An asparagine in the N-terminal loop of the target, a bacterial RNA-binding protein, offered a neutral amide at a site made largely of hydrophobic and acidic residues. The binder designed against that site was a nanobody. All structures and binding effects described here were predicted by computation, and none was measured in a laboratory.

Target sequence: MNANFLEGTFQLRSDYIPLCDLLKICDIAETGGEAGLLIIDGEVMVDGEVELRKRAKIRAGQVVSGDGFRIHIAPAP

Starting nanobody: QVQLVETGGGLVQPGGSLRLSCTASGFILGEKTMNWVRQAPGKGLEWLSLISGVLTGISYADSVKGRFTISRDNAKNTLYLQMNSLQPDDTAVYFCARRRFYSRRSSDFGLTHWGQGTQVTVSS

Predicted structure:
Amino acid sequence: MNANFLEGTFQLRSDYIPLCDLLKICDIAETGGEAGLLIIDGEVMVDGEVELRKRAKIRAGQVVSGDGFRIHIAPAP
Amino acid sequence: QVQLVETGGGLVQPGGSLRLSCTASGFILGEKTMNWVRQAPGKGLEWLSLISGVLTGISYADSVKGRFTISRDNAKNTLYLQMNSLQPDDTAVYFCARRRFYSRRSSDFGLTHWGQGTQVTVSS
């Protein structure tokens, strides 16, 4: 595959992580403002559907994706 | 304040190996998705590899898979590219870089910070 594509697994620290925080910690966005713009602009999908809520709670078993990334969410240990 | 400095390039014969280094300052390299790209003479940028900060992912372009290995040393804030089985087609300036995923249009793969590059020349 020649695509510049980030795919991996994020292990939760608790029951959930807010979407904007997930984008920051995974280095999809550098700041909360950038994360928010990505979300509001419809660039982020959760389980295949566009998510526009910056604070959407992301839980184990979900998949967060966009152009150039796909993040699988694993439960806290 | 963000600075990336590539080193380790040079002249090598076909079949040879080199290890490139990229030392970061102004940020914690291990927290960021880092990339290697190259530009051959008269050609556009070619993406080679990435390593994620917090995710369990490493990716390679098909052209280098099996020959190149990306890694990092967090204690030294340094990214590496081990290049084996080098061929003349690998001749290029090599850059390490960070990527922005929020980019609607980019001929540079959304890369936002990169160094000056290091020259690798593969020739008999």

Residues are numbered sequentially along each chain, without an antibody numbering scheme. In the starting model, that asparagine, target N4, lay against binder W47 and R99. Binder L55 in CDR2 and F101 in CDR3 covered hydrophobic surface, while binder K32, R98, R100 and R104 formed salt bridges with target D27, E30, E34 and D41, respectively. Each trial was made on the best design so far and compared with it.

Trial 1, G57S in CDR2, was predicted to improve binding. The glycine had only grazed target E7, whereas serine formed a hydrogen bond to the backbone of that strand residue. A short polar side chain probably suited the exposed backbone there. Elsewhere, binder V54 exchanged contact with target C26 for F10, and the backbone of binder F109 gained a hydrogen bond to target N4. The replacement was kept.

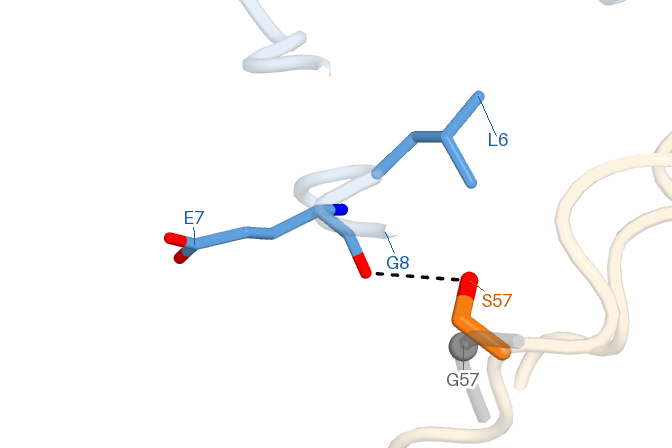
G57S beside target L6, E7 and G8, with the old residue in gray, the new one in orange and the target's residues in blue. In every panel, a dashed line is a polar contact in that particular model; the text goes by what most predictions agree on, which may be fewer bonds.

Trial 2 combined N35T/S57I, and the modelled interface deteriorated sharply. Binder N35 in CDR1 had been at the fringe of target N4, and S57 had bonded to the target E7 backbone. The variant could not be placed reliably on the target. Isoleucine cannot make serine's side-chain hydrogen bond, but either replacement could have been responsible, and both were dropped.

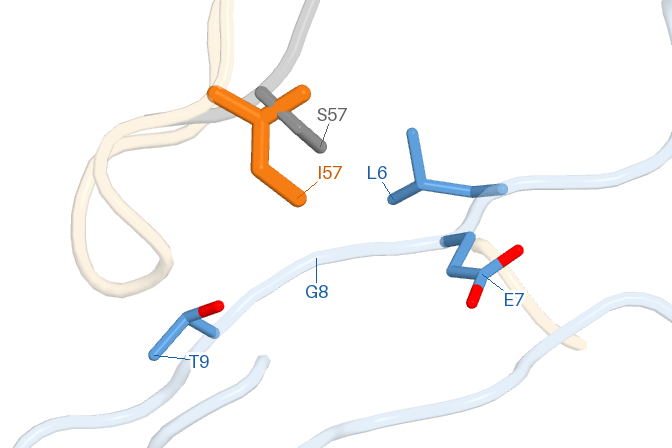
S57I with target L6, E7, G8 and T9.

In trial 3, V54R in CDR2 was computed to be strongly unfavorable. Valine had rested against target F10 and I25, and with arginine no dependable binding arrangement emerged. A long, charged side chain was probably hard to accommodate on this nonpolar surface. Valine stayed.

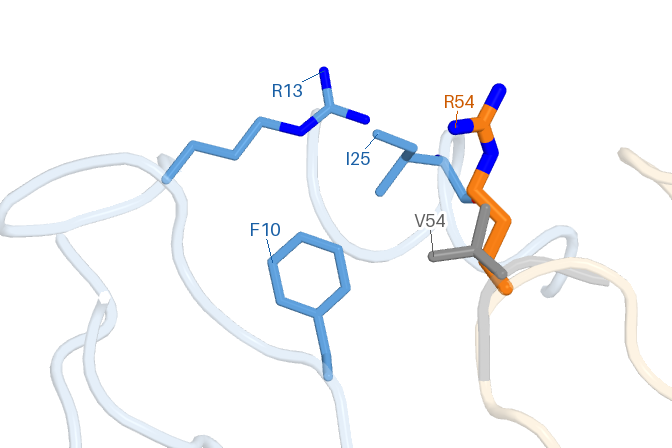
V54R near target F10, R13 and I25.

Trial 4, R104H in CDR3, left predicted binding about the same. Despite its salt bridge in the starting model, the arginine had no persistent partner by this stage, and histidine only brushed target D67. There was apparently little to lose or gain, and R104 was retained.

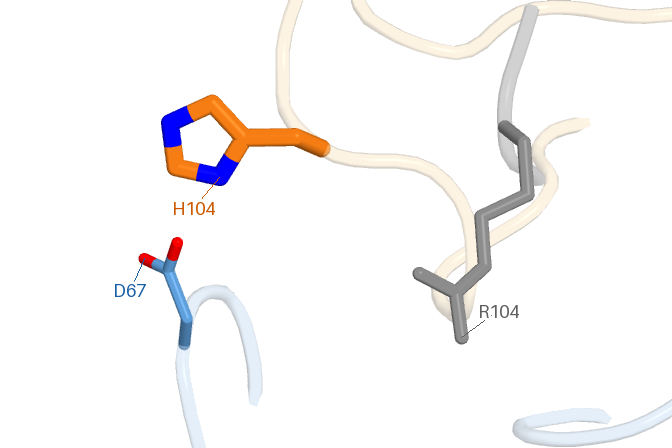
R104H near target D67, with the old binder laid onto the new pose.

Y102F in CDR3, trial 5, was also computed to be roughly neutral. Tyrosine had contacted target L37 and L38 and hydrogen-bonded to D41, while phenylalanine kept only the L38 contact. The hydroxyl's bond to this helix therefore seemed to contribute little overall. The replacement was not adopted.

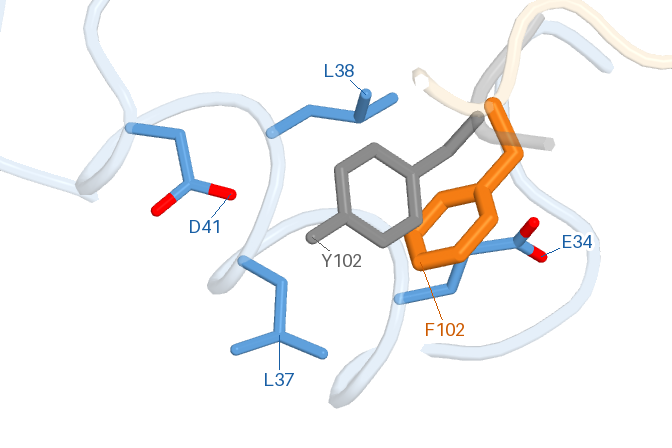
Y102F alongside target E34, L37, L38 and D41.

Trial 6 reversed a charge in CDR1 with E31K, and the modelled interface neither improved nor deteriorated appreciably. Both side chains made only glancing contact with target D27. Lysine might be expected to suit an aspartate, but this position was probably too peripheral for its charge to matter. E31 remained.

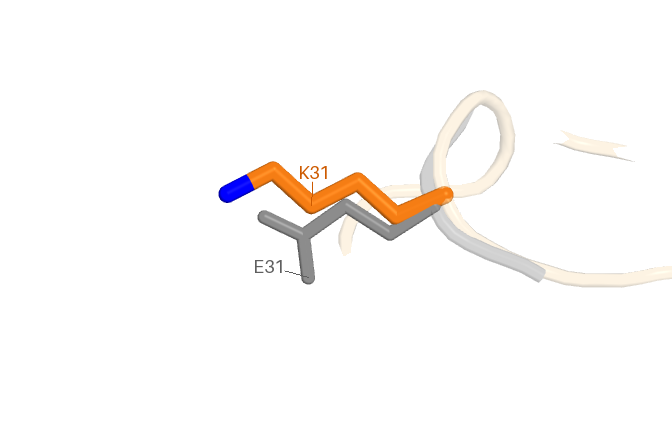
E31K, with no target residue close enough to be drawn.

The framework replacement L50N, trial 7, was predicted to weaken binding. Leucine had lain against target L6, and asparagine instead hydrogen-bonded to target N4. Binder R99 and the F109 backbone each lost a hydrogen bond to that same residue. The new amide seems to have competed with existing partners while giving up hydrophobic contact, and leucine was kept.

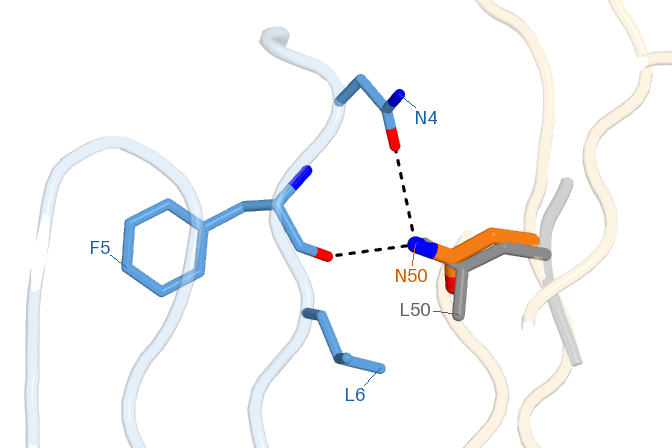
L50N with target N4, F5 and L6.

Trial 8, F101D/Y102L in CDR3, was inferior by the score. Binder F101 had nestled among target L6, I28, G68 and F69, but aspartate found no lasting contact. Leucine at 102 gave up the tyrosine's partners on the target helix and met I28 and F69 instead. Replacing a ring with a charge at a hydrophobic patch was the likely cost, although F101D was not tested alone. The pair was discarded.

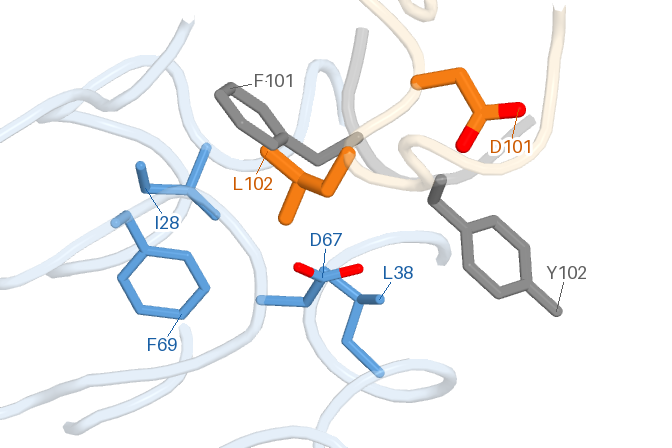
F101D/Y102L with target I28, L38, D67 and F69, the old binder laid onto the new pose.

With R100N in CDR3, trial 9, the modelled interface improved. Arginine had formed salt bridges with target E30 and E34, while asparagine simply hydrogen-bonded to E34. The contacts alone did not explain the gain. Exposed salt bridges can return little once the costs of shedding water and ordering a long side chain are paid, which may have applied here. N100 was carried forward.

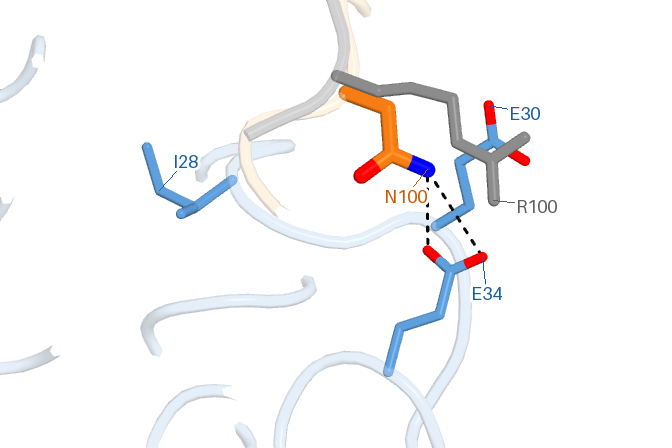
R100N beside target I28, E30 and E34.

Trial 10, L55I in CDR2, was predicted to impair binding. Leucine had fitted among target L6, G8, F10, C26 and I71. Isoleucine kept most of these neighbors and added T9, but no longer reached C26. Branching next to the backbone probably matched this pocket less well, even at equal size, so L55 stayed.

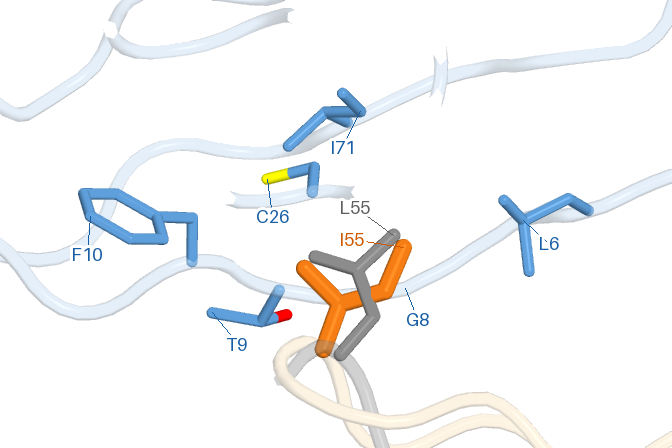
L55I among target L6, G8, T9, F10, C26 and I71.

In trial 11, T112N in CDR3 was computed to be unfavorable. Threonine had hydrogen-bonded to target E30, which asparagine scarcely reached. Both side chains can donate a hydrogen bond, so the loss probably reflected where the donor sat relative to the carboxylate. Threonine was retained.

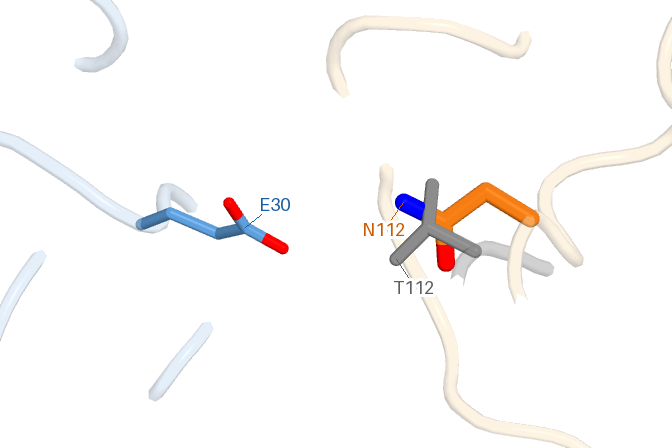
T112N near target E30.

K32Y in CDR1, trial 12, was predicted to weaken binding greatly. Lysine had lain against target D27, its salt-bridge partner in the starting model, and the tyrosine variant gave no trustworthy placement. The lost positive charge or the ring's bulk may have been responsible, but there were no reliable new contacts to distinguish them. K32 stayed.

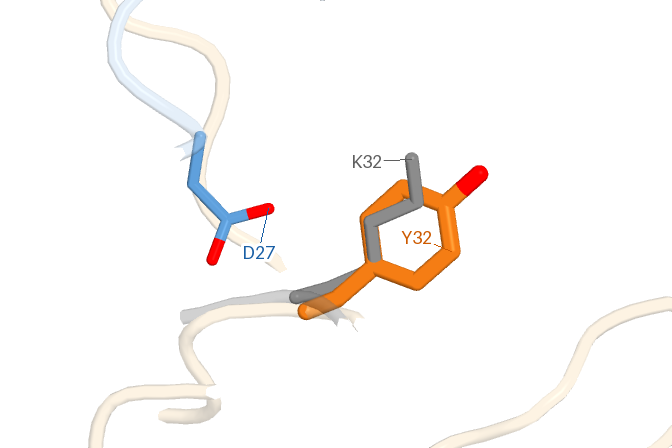
K32Y with target D27.

Trial 13 paired replacements in CDR2 and CDR3, L55M/R99Q, and was predicted to strengthen binding. Methionine kept all of leucine's target neighbors, including C26, and added T9, perhaps because its flexible chain could follow the pocket. Glutamine still touched and hydrogen-bonded to target N4, though without arginine's bond to the backbone. Binder K32 regained its salt bridge with target D27, binder S52 met target L6, and binder S59 bonded to the target F5 backbone, while binder V54 lost target I25. The credit could not be divided, and both replacements were kept.

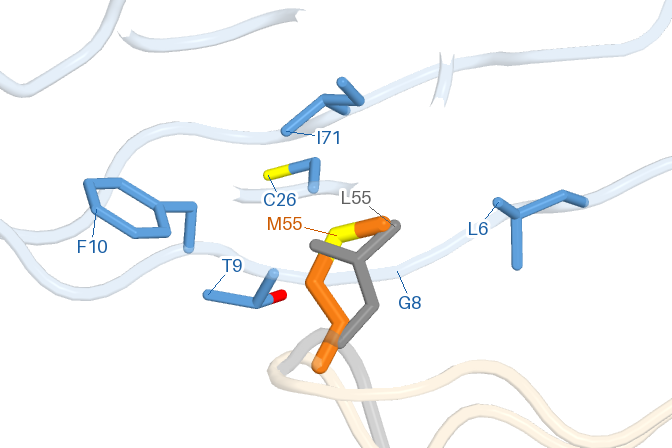
L55M among target L6, G8, T9, F10, C26 and I71.

Trial 14, V54S, made little difference by the score. Valine's contact with target F10 gave way to a hydrogen bond from serine to the target I25 backbone. Binder L50 also met target F5, and binder D62 bonded to target M1. Taken with the arginine result, this suggested that small size mattered more than hydrophobicity at position 54. Valine was left in place.

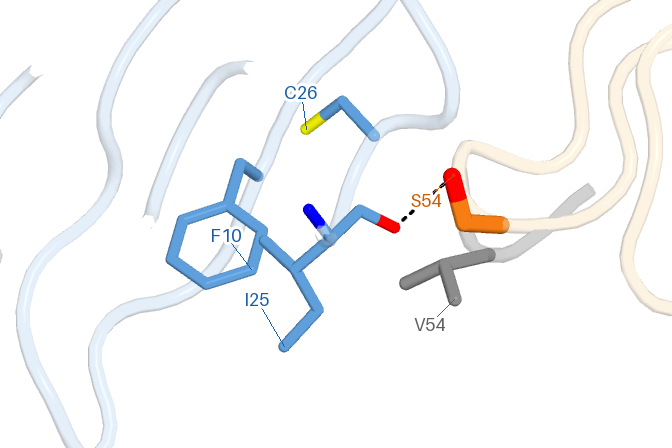
V54S near target F10, I25 and C26.

Y102L/F109L in CDR3, trial 15, was computed to be favorable. Leucine at 102 stayed against target E34 and L38 but lost L37. Leucine at 109 preserved the backbone hydrogen bond to target N4 without the ring's packing. Hydrogen bonds from binder S59, N100 and F101 to target F5, E34 and I28, respectively, also disappeared, so the contacts did not account for the gain. Both replacements entered the best design so far.

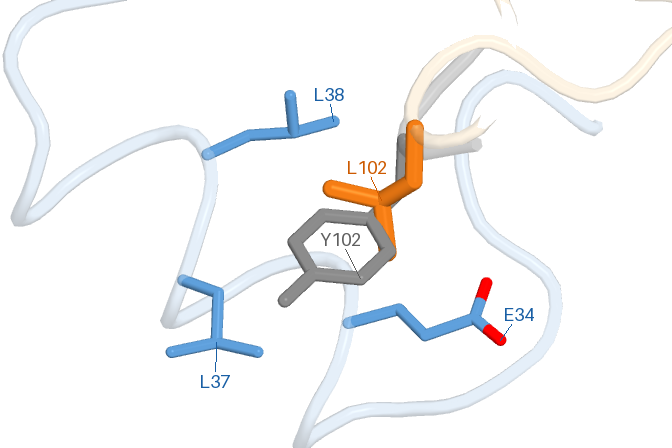
Y102L alongside target E34, L37 and L38.

In trial 16, S57A/Q99R, the modelled interface deteriorated. Alanine lost serine's bond to the target E7 backbone and only skimmed the strand, while arginine added packing and a backbone bond at target N4. Binder R98, N100 and H113 gained polar contacts with target acids, but binder K32 lost its salt bridge, and W47 and S52 lost some packing. The missing hydroxyl was a plausible cause given trial 1, although the effects were not separated. Neither replacement was kept.

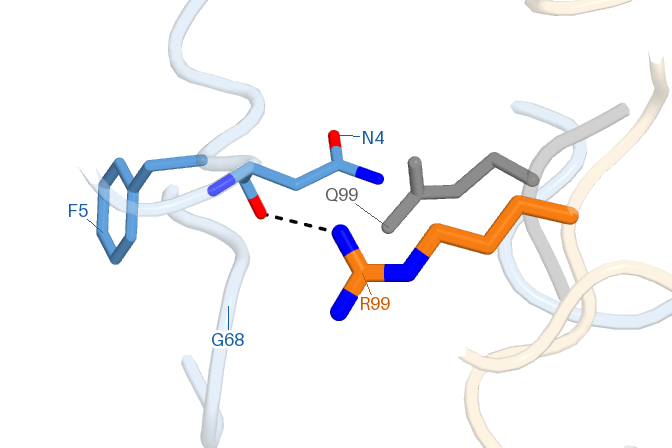
Q99R with target N4, F5 and G68.

Trial 17, L102F, was predicted to leave binding essentially unchanged. The ring added target L37 to leucine's contacts with E34 and L38, and the hydrogen bonds of binder N100 and F101 returned. Together with trial 5, this suggested that position 102 accepted several large hydrophobic side chains. It also pointed indirectly to F109L as the source of the gain in trial 15. Leucine remained.

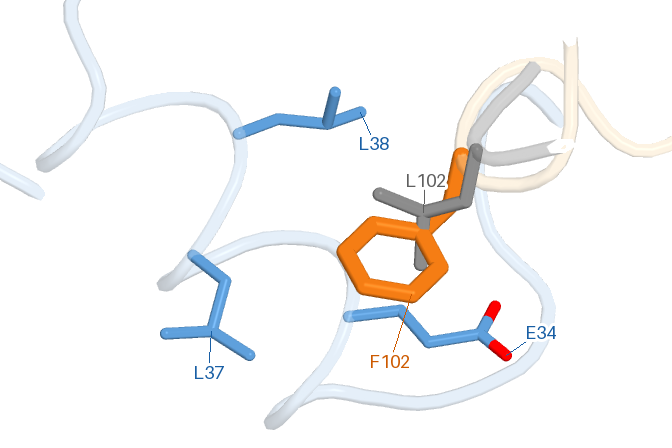
L102F alongside target E34, L37 and L38.

The framework replacement L50Y, trial 18, was inferior by the score. Leucine had by then been resting on target N4. Tyrosine spread across target N4, F5 and L6 and hydrogen-bonded to the backbones of F5 and E7. However, binder S52 lost target L6, and binder R104 lost a hydrogen bond to target N4 and a salt bridge with D67. The ring probably made its contacts at its neighbors' expense, and it was not adopted.

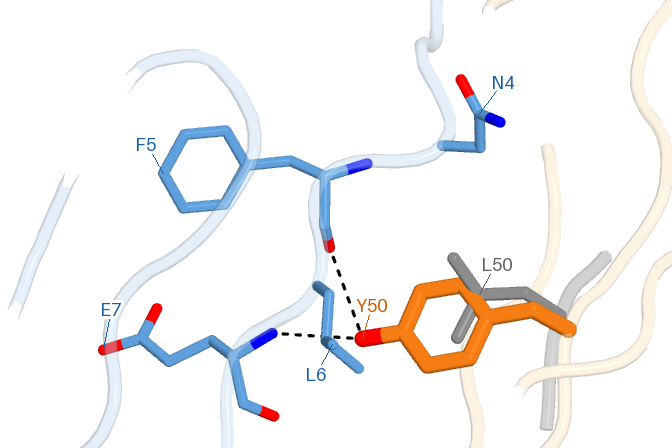
L50Y with target N4, F5, L6 and E7.

Trial 19, S57D, was predicted to impair binding. Aspartate lay against target E7 without serine's hydrogen bond to the backbone. Binder M55 also lost target F10, although binder L102 gained target L37. A carboxylate cannot donate a hydrogen bond and may have been repelled by the glutamate. Serine stayed.

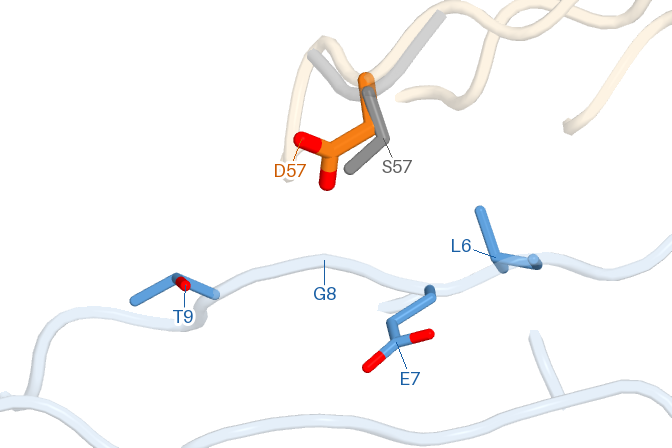
S57D beside target L6, E7, G8 and T9.

The best design overall was the one from trial 15, carrying L55M/G57S/R99Q/R100N/Y102L/F109L. It was far superior to the starting nanobody by the score, and its interface was predicted with confidence.

Final nanobody: QVQLVETGGGLVQPGGSLRLSCTASGFILGEKTMNWVRQAPGKGLEWLSLISGVMTSISYADSVKGRFTISRDNAKNTLYLQMNSLQPDDTAVYFCARQNFLSRRSSDLGLTHWGQGTQVTVSS

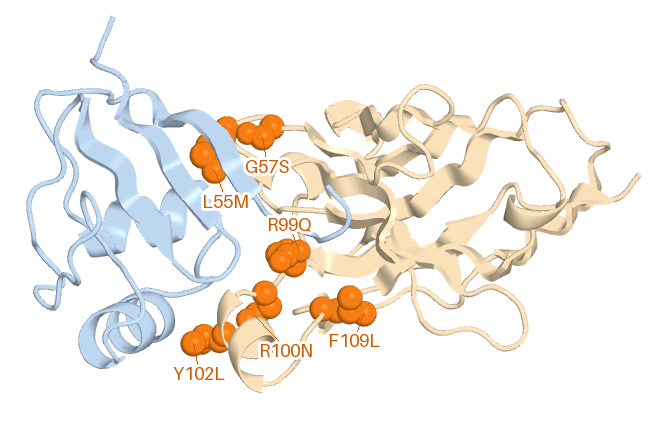
The whole final complex, with the target in pale blue, the binder in pale orange and the side chains that differ from the start as orange spheres.

The predictions favored a binder that covered the target's hydrophobic surface from both CDR2 and CDR3. Binder position 55 did best with a nonpolar side chain reaching target C26 as well as L6, F10 and I71, and F101 supplied a ring against target L6, I28 and F69. Leucine, phenylalanine or tyrosine at binder 102 served against target L38, and position 54 accepted a small residue of either polarity.

Around this core, the predictions favored well-placed polar groups on the binder: serine at 57 for the target E7 backbone, lysine at 32 for target D27, threonine near target E30 at 112, and asparagine over arginine at 100. Target N4 was held by binder W47, L50, Q99, R104 and the L109 backbone. The changes to avoid were arginine at 54, tyrosine at 32, isoleucine at 55, a polar or bulky substitute for L50, loss of the hydroxyl at 57 and, probably, an acid at 101. Added contacts did not by themselves improve predicted binding, especially when they displaced existing ones.